# Mutating a Minibinder Against a Glycerol Operon Regulatory Protein

The target was the glycerol operon regulatory protein from Nesterenkonia.

Target sequence: MSKDTNRAGVQSVGRAFELIEVLAGQGGAATLSELSIATELPAATVHRLLRTLIDCGYLVQLRDRRYGLSQKLVPLGDVAARRNRR

Starting binder sequence: SDEDDEDIKILEDMLKDAKKTAKKAKKKAAKLLKKIAKDDGDDDDDLDDLEDAILAVEITHAIVALISSYYFRVKLAKNNS

Here is the predicted structure of the unmutated complex.
């Protein structure tokens, strides 16, 4: 019975990281509408992901209805770059 | 090495923070499940809230696993050097 929007919970990790990648590609900040267009996800789905990621501390809400990447991501990326280059 | 020590400190702080966030997400999901069971679970807003809470648990668990993987890699490399 898991279909479409309810399966978002099963595939949610992939969508969360896609949203982070889209934000990075758009200069680190974007509106809900811009993110919905870029991810091809309904605005309600994107808003749910944004709210969850903000509550978890991995995204931040900015002024002017923009959303941005949290500083929490910086050290994780630095360690990954060092360890994965060999 | 100094880079391994720095990475361990970074990963310890991040892992502590990620585990705290995951625990908070689990607690919120458990609290909402109890509410739904007590209230006979037919409120669409409560089911949407539960979906959001489960999403948070899944995301935070994945991040803990990712940070844990790098943490143990660095610790293993230091102990074997």
């Amino acid at each position: 019975m898991s279909k479409d929007t309810n399966r978002a919970g099963v595939q949610s990790v992939g969508r969360a990281f896609e949203l982070i990648e889209v934000l990075a590609g758009q200069g680190g900040a974007a509106t809900l509408s811009e993110l919905s267009i870029a991810t091809e996800l309904p605005a309600a789905t994107v808003h749910r992901l944004l709210r969850t990621l903000i509550d978890c501390g991995y995204l931040v809400q900015l002024r002017d209805r923009r959303y941005g990447l949290s500083q929490k991501l910086v050290p994780l990326g630095d360690v990954a770059a060092r360890r994965n280059r060999r | 090495s100094d880079e391994d020590d720095e990475d361990i400190k970074i990963l310890e702080d991040m892992l502590k923070d990620a585990k705290k966030t995951a625990k908070k997400a689990k607690k919120k999901a458990a609290k909402l499940l109890k509410k739904i069971a007590k209230d006979d679970g037919d409120d669409d807003d409560d089911l949407d809230d539960l979906e959001d809470a489960i999403l948070a648990v899944e995301i935070t668990h994945a991040i803990v696993a990712l940070i844990s993987s790098y943490y143990f890699r660095v610790k293993l490399a230091k102990n074997n050097s």

All structures and mutational effects were predicted by computation, and none was measured in the laboratory.

## 1. Ala62 to Trp

Mutating Ala62 to Trp, in the binder's second helix, left predicted binding essentially unchanged. Alanine rested against target Val13, and the much larger indole also reached target Phe17. However, nearby contacts shifted, and binder Glu58 lost its hydrogen bond to target Ser12, so gains and losses may have cancelled. The starting design remained the parent sequence, the one on which the next variant was built.

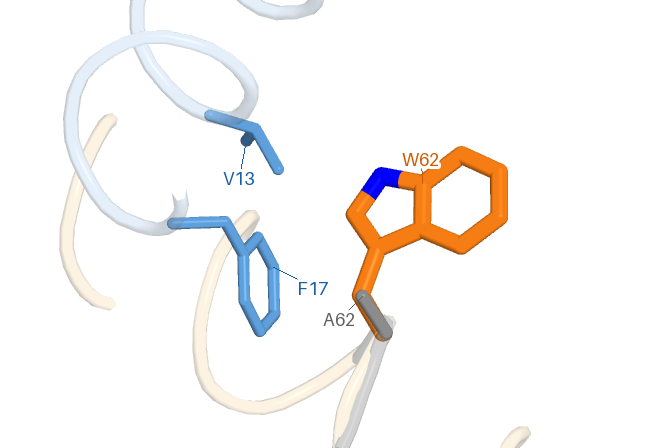
Ala62 to Trp beside target Val13 and Phe17, with the old side chain in gray, the new one in orange and target residues in blue. Dashes in these pictures mark polar contacts in a single prediction; only those that persist from model to model count as bonds in the text.

## 2. Thr21 to Trp

In the binder's first helix, Thr21 to Trp was predicted to have little effect on binding. Tryptophan kept threonine's contact with target Cys56 and extended to target Asp55, but binder Thr60 lost its own contact with Cys56. The extra bulk brought no net benefit and was not retained.

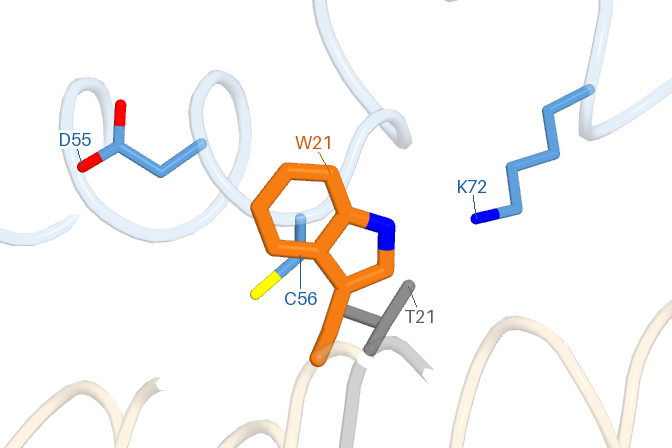
Thr21 to Trp, shown with target Asp55, Cys56 and Lys72.

## 3. Leu11 to Asp

Leu11 to Asp, also in the first helix, was predicted to diminish binding sharply. Leucine had made a hydrophobic contact with target Val79, whereas the aspartate variant could not be placed reliably on the target. Burying a carboxylate against a nonpolar side chain is costly, which probably explains the loss. Leucine stayed.

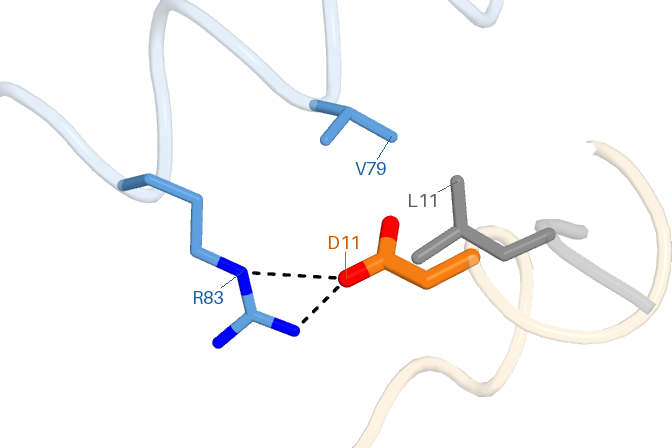
Leu11 to Asp, near target Val79 and Arg83.

## 4. Asp17 to Arg

Changing Asp17 to Arg in the binder's first helix diminished predicted binding. Aspartate had formed a salt bridge with target Lys72, and with arginine no dependable model of the complex emerged. A positive charge facing the lysine may have turned attraction into repulsion. The variant was discarded.

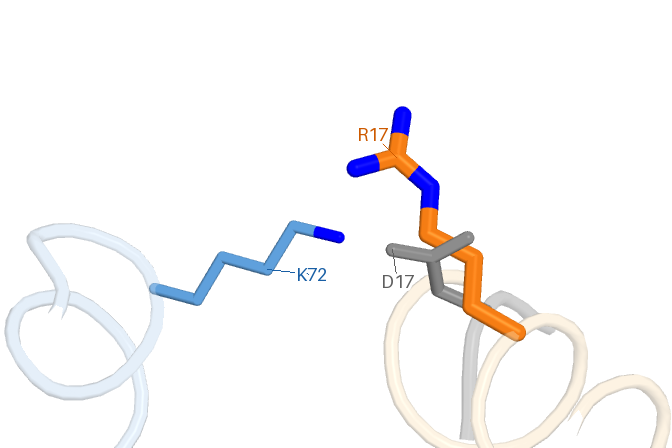
Asp17 to Arg, with target Lys72.

## 5. Asp48 to Gln and Val74 to Ala

Together, Asp48 to Gln and Val74 to Ala in the second helix were predicted to boost binding. The aspartate had no stable partner, whereas glutamine lay against target Arg48. The valine had leaned on target Arg83, which alanine only grazed.

Elsewhere, binder Glu3 gained a salt bridge with target Arg86, and binder Leu55 and Glu58 both met target Val13. Leu55 left target Arg48 and Leu49, and Glu58 lost its hydrogen bond to target Ser12. Neither mutation was tested alone, so the gain could not be assigned to either. Both entered the parent sequence.

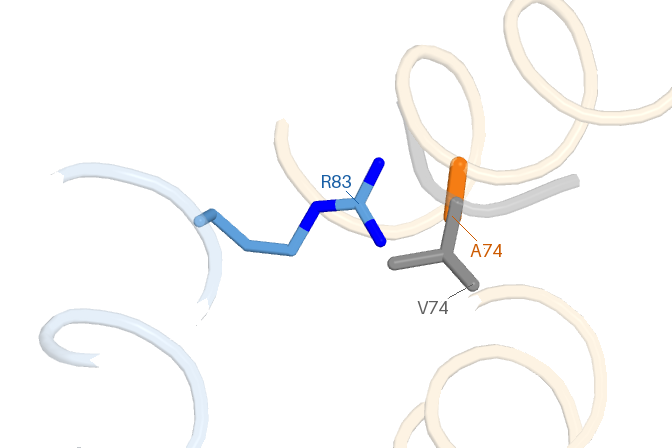
Val74 to Ala, beside target Arg83.

## 6. Asp17 to Glu and Ile63 to Ala

A variant combining Asp17 to Glu with Ile63 to Ala was predicted to bind about as well as the parent sequence. Glutamate preserved the charge but not the salt bridge to target Lys72, suggesting that this bridge was dispensable. On the second helix, isoleucine had touched target Phe17 and Tyr58, while alanine reached only Tyr58. The contacts did not explain why these losses were tolerated, and neither mutation was kept.

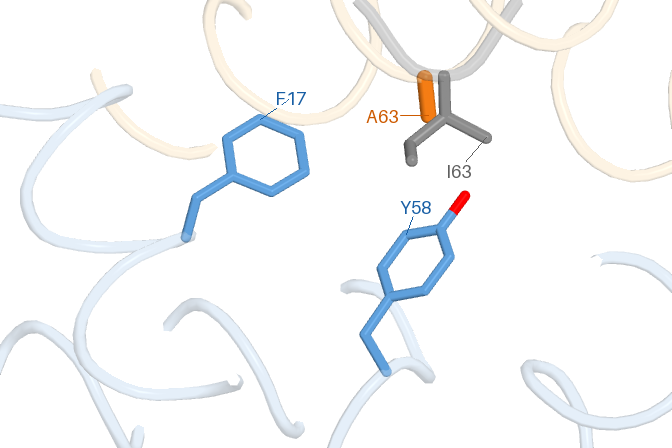
Ile63 to Ala, with target Phe17 and Tyr58.

## 7. Met14 to Ile and Glu58 to Leu

Met14 to Ile in the first helix, paired with Glu58 to Leu in the second, was predicted to diminish binding. Isoleucine retained methionine's contacts with target Pro75 and Leu76. Leucine kept glutamate's contact with target Val13 but not with Gly9, and binder Ile63 parted from target Phe17. Either the branched isoleucine or the loss of glutamate could have disturbed the fit, and the pair was dropped.

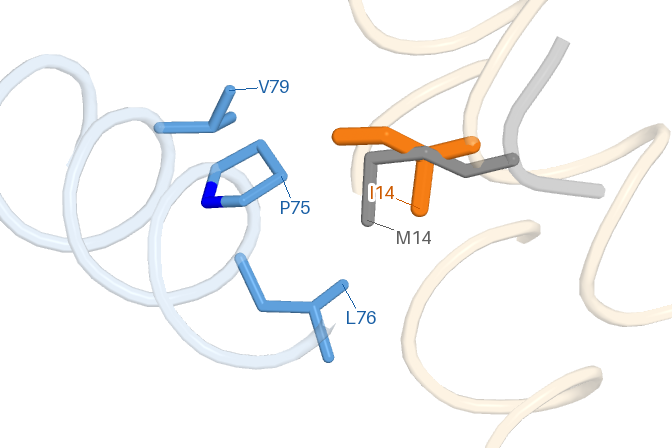
Met14 to Ile, alongside target Pro75, Leu76 and Val79.

## 8. Thr60 to Phe

With Thr60 to Phe in the second helix, predicted binding diminished. The ring touched target Cys56, as threonine had, and found no new partner. Contacts changed along both binder helices: Ile10 gained target Pro75 as Met14 lost it, while Gln48 and Leu55 separated from target Arg48 and Val13, respectively. The bulky ring may have nudged the binder into a poorer position. Threonine was retained.

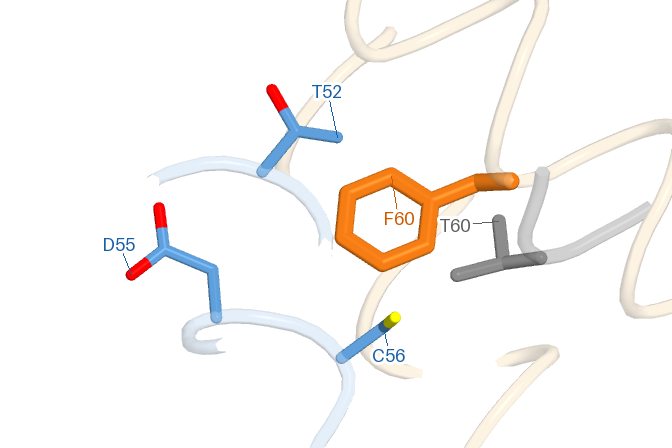
Thr60 to Phe, near target Thr52, Asp55 and Cys56.

## 9. Ile63 to Phe

About one turn further along that helix, Ile63 to Phe was predicted to boost binding. Phenylalanine preserved isoleucine's contacts with target Phe17 and Tyr58 and also reached target Ile20 and Leu73. Binder Asp7 additionally settled against target Val79.

The ring apparently filled a hydrophobic, partly aromatic pocket that isoleucine had only begun to occupy. That would also account for the earlier tolerance of alanine, since isoleucine may have contributed little. Phe63 joined the parent sequence.

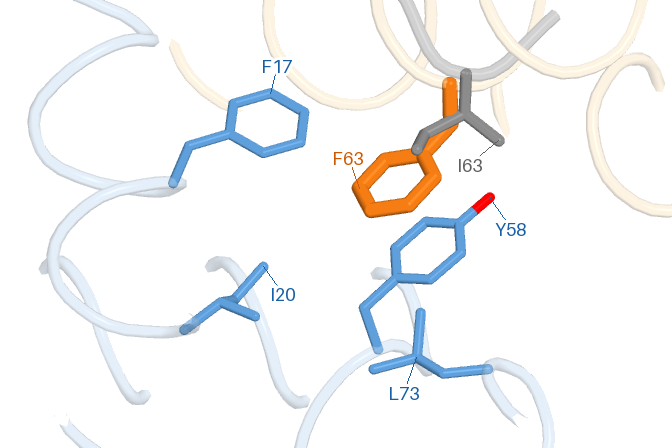
Ile63 to Phe, among target Phe17, Ile20, Tyr58 and Leu73.

## 10. Ile67 to Ser and Tyr70 to Asp

Introducing Ile67 to Ser and Tyr70 to Asp in the second helix greatly diminished predicted binding. Both original side chains had covered target Leu76, and the tyrosine also met target Ala80. The variant had no convincing bound arrangement. Small polar groups were presumably poor partners for this nonpolar patch, although their separate effects remained unknown. Both were rejected.

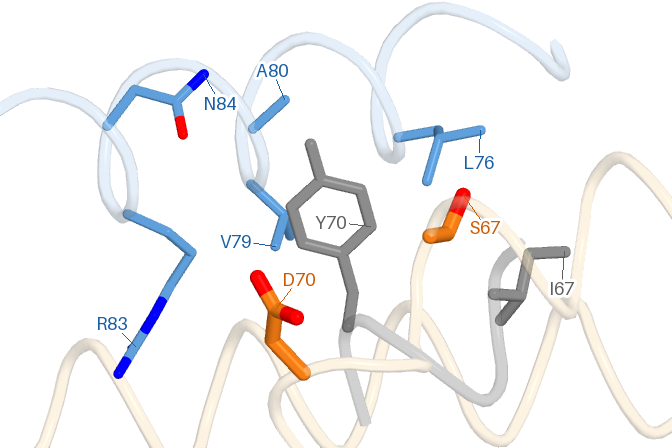
Ile67 to Ser and Tyr70 to Asp, superimposed on the parent sequence's pose, with target Leu76, Val79, Ala80, Arg83 and Asn84.

## 11. Thr21 to Ala

Thr21 to Ala made no appreciable difference to predicted binding. Alanine scarcely reached target Cys56, threonine's partner, and binder Asp17 lost its salt bridge with target Lys72. New contacts from binder Ile59 to Cys56 and from binder Asp7 to target Arg83 may have compensated. The parent sequence kept threonine.

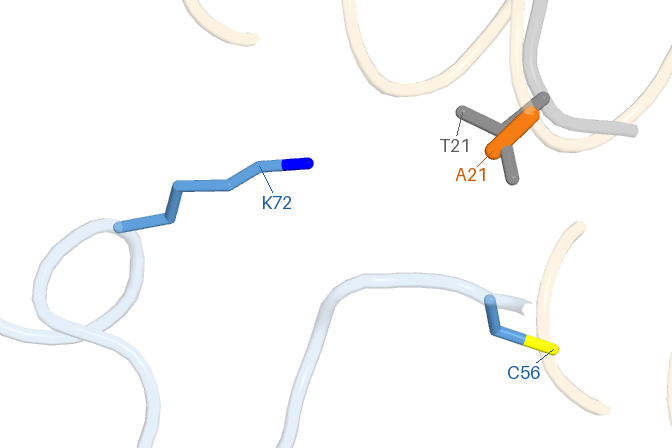
Thr21 to Ala, with target Cys56 and Lys72.

## 12. Lys19 to Tyr and Leu47 to Ile

The combination of Lys19 to Tyr and Leu47 to Ile was predicted neither to boost nor to diminish binding. These positions, one in each binder helix, made no lasting contact with the target before or after mutation, which probably explains their indifference. Neither change was carried forward.

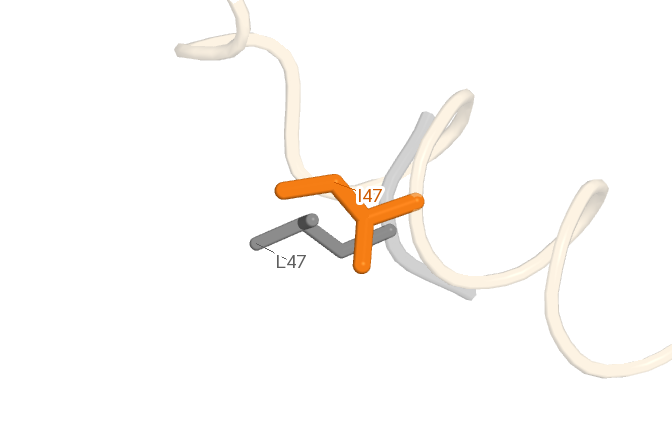
Leu47 to Ile, with no target residue close enough to be drawn.

## 13. Leu55 to Val

Shortening Leu55 to Val in the second helix boosted predicted binding. Leucine had lain against target Val13 and Thr52, whereas valine sat against target Ser12. Binder Glu58 regained its contact with target Gly9, and binder Glu3 formed a salt bridge with target Arg85. The smaller side chain may have let the helix seat more comfortably against the small residues in this part of the target. Val55 was adopted into the parent sequence.

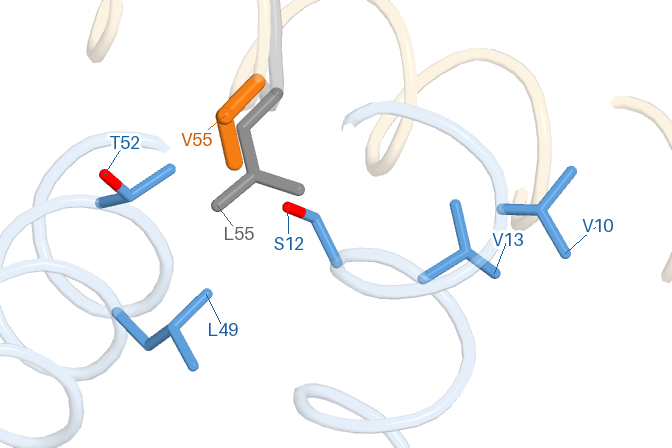
Leu55 to Val, shown with target Val10, Ser12, Val13, Leu49 and Thr52.

## 14. Arg73 to Gln

After mutation of Arg73 to Gln, late in the second helix, predicted binding stayed about the same. Arginine had no persistent partner, and glutamine merely brushed target Arg83, consistent with a peripheral position. Binder Leu66 lost its contact with target Leu76 at no evident cost. The mutation was not kept.

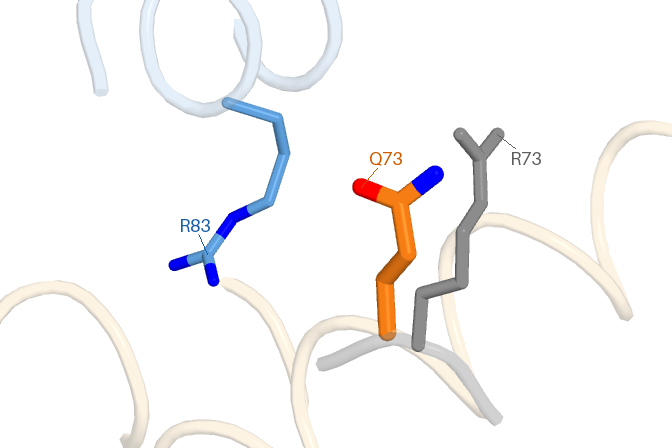
Arg73 to Gln, near target Arg83.

## 15. Ile59 to Ser

Ile59 to Ser was predicted to diminish binding severely. From the middle of the second helix, isoleucine had nestled among target Val13, Ala16 and Leu53, but with serine the binder's placement became uncertain. A short hydroxyl side chain probably left this hydrophobic hollow unfilled. Isoleucine remained in the parent sequence.

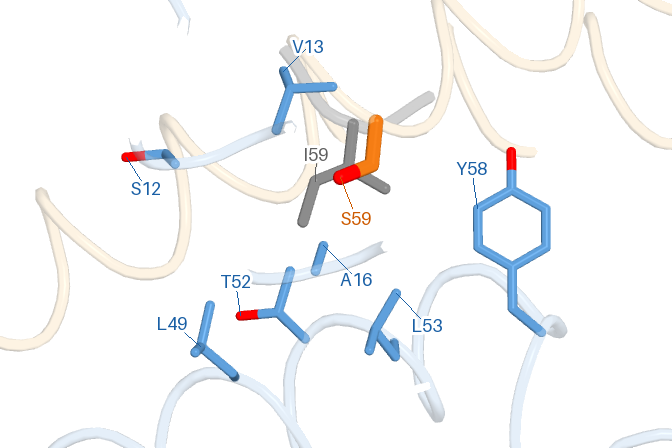
Ile59 to Ser, amid target Ser12, Val13, Ala16, Leu49, Thr52, Leu53 and Tyr58.

## 16. Asp40 to Gly

In the loop joining the binder's helices, Asp40 to Gly was predicted to be neutral for binding. Neither residue engaged the target steadily, so the lost charge and added flexibility apparently mattered little to the interface. Aspartate was left in place.

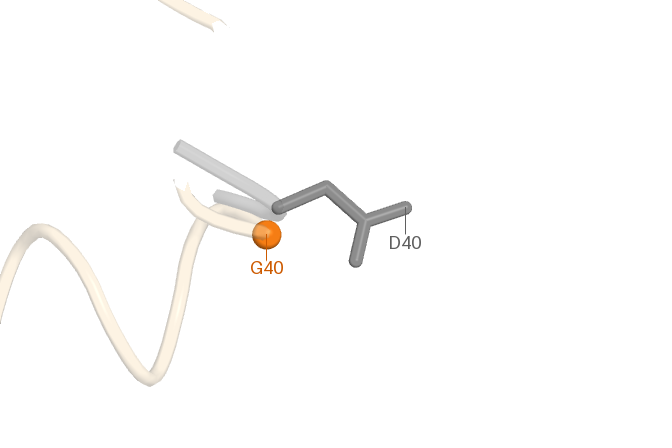
Asp40 to Gly, with no target residue near enough to show.

## 17. Thr21 to Ala

Repeated in the parent sequence that now carried Val55, Thr21 to Ala was predicted to diminish binding. Alanine again all but lost threonine's contact with target Cys56. Binder Asp7 gained packing against target Arg82, and binder Leu66 separated from target Leu76, although that separation had been harmless in variant 14.

Unlike in variant 11, binder Ile59 did not pick up Cys56. This may explain the difference, but the contacts did not settle it. A mutation tolerated in one background had become costly in another, and threonine was kept.

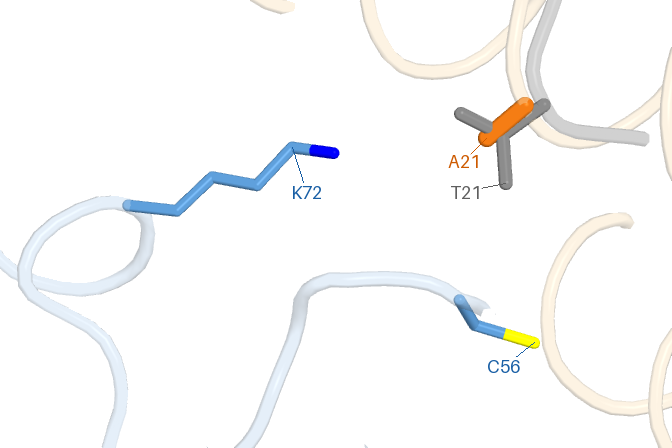
Thr21 to Ala, beside target Cys56 and Lys72.

## The resulting design

Variant 13 was the best design overall. It carried Asp48 to Gln, Leu55 to Val, Ile63 to Phe and Val74 to Ala, which together were predicted to boost binding greatly over the starting design, and its interface was modelled with confidence.

Final binder sequence: SDEDDEDIKILEDMLKDAKKTAKKAKKKAAKLLKKIAKDDGDDDDDLQDLEDAIVAVEITHAFVALISSYYFRAKLAKNNS

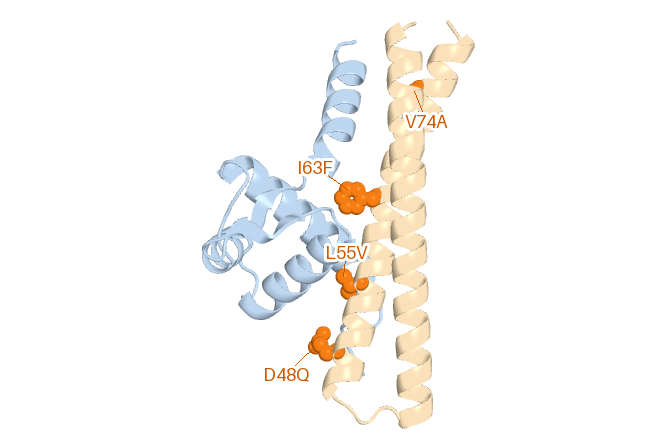
The whole final complex, with the target in pale blue, the binder in pale orange and side chains that differ from the start as orange spheres.

## What the target asked of a binder

The predictions favored a hydrophobic face along the binder's second helix. It included an aliphatic Ile59 against target Val13, Ala16 and Leu53, and an aromatic Phe63 among target Phe17, Ile20, Tyr58 and Leu73. Binder Leu11 and the Ile67 and Tyr70 pair suited the nonpolar patch around target Leu76 and Val79. Small polar or acidic replacements at binder positions 11 and 59, or at 67 and 70 together, caused the largest predicted losses.

The preferred size depended on the site. Binder position 55 favored valine over leucine, position 60 favored threonine over phenylalanine, and tryptophan added nothing at 21 or 62. Threonine was safer than alanine at 21. Gln48 and Ala74 were supported only as a pair, as was keeping Met14 and Glu58.

Around this core, the modelled complex matched binder Glu3, Asp4, Asp7, Asp17 and Asp52 with target arginines and Lys72. Not every salt bridge appeared necessary, but the predictions argued against placing a positive charge at binder position 17, opposite that lysine.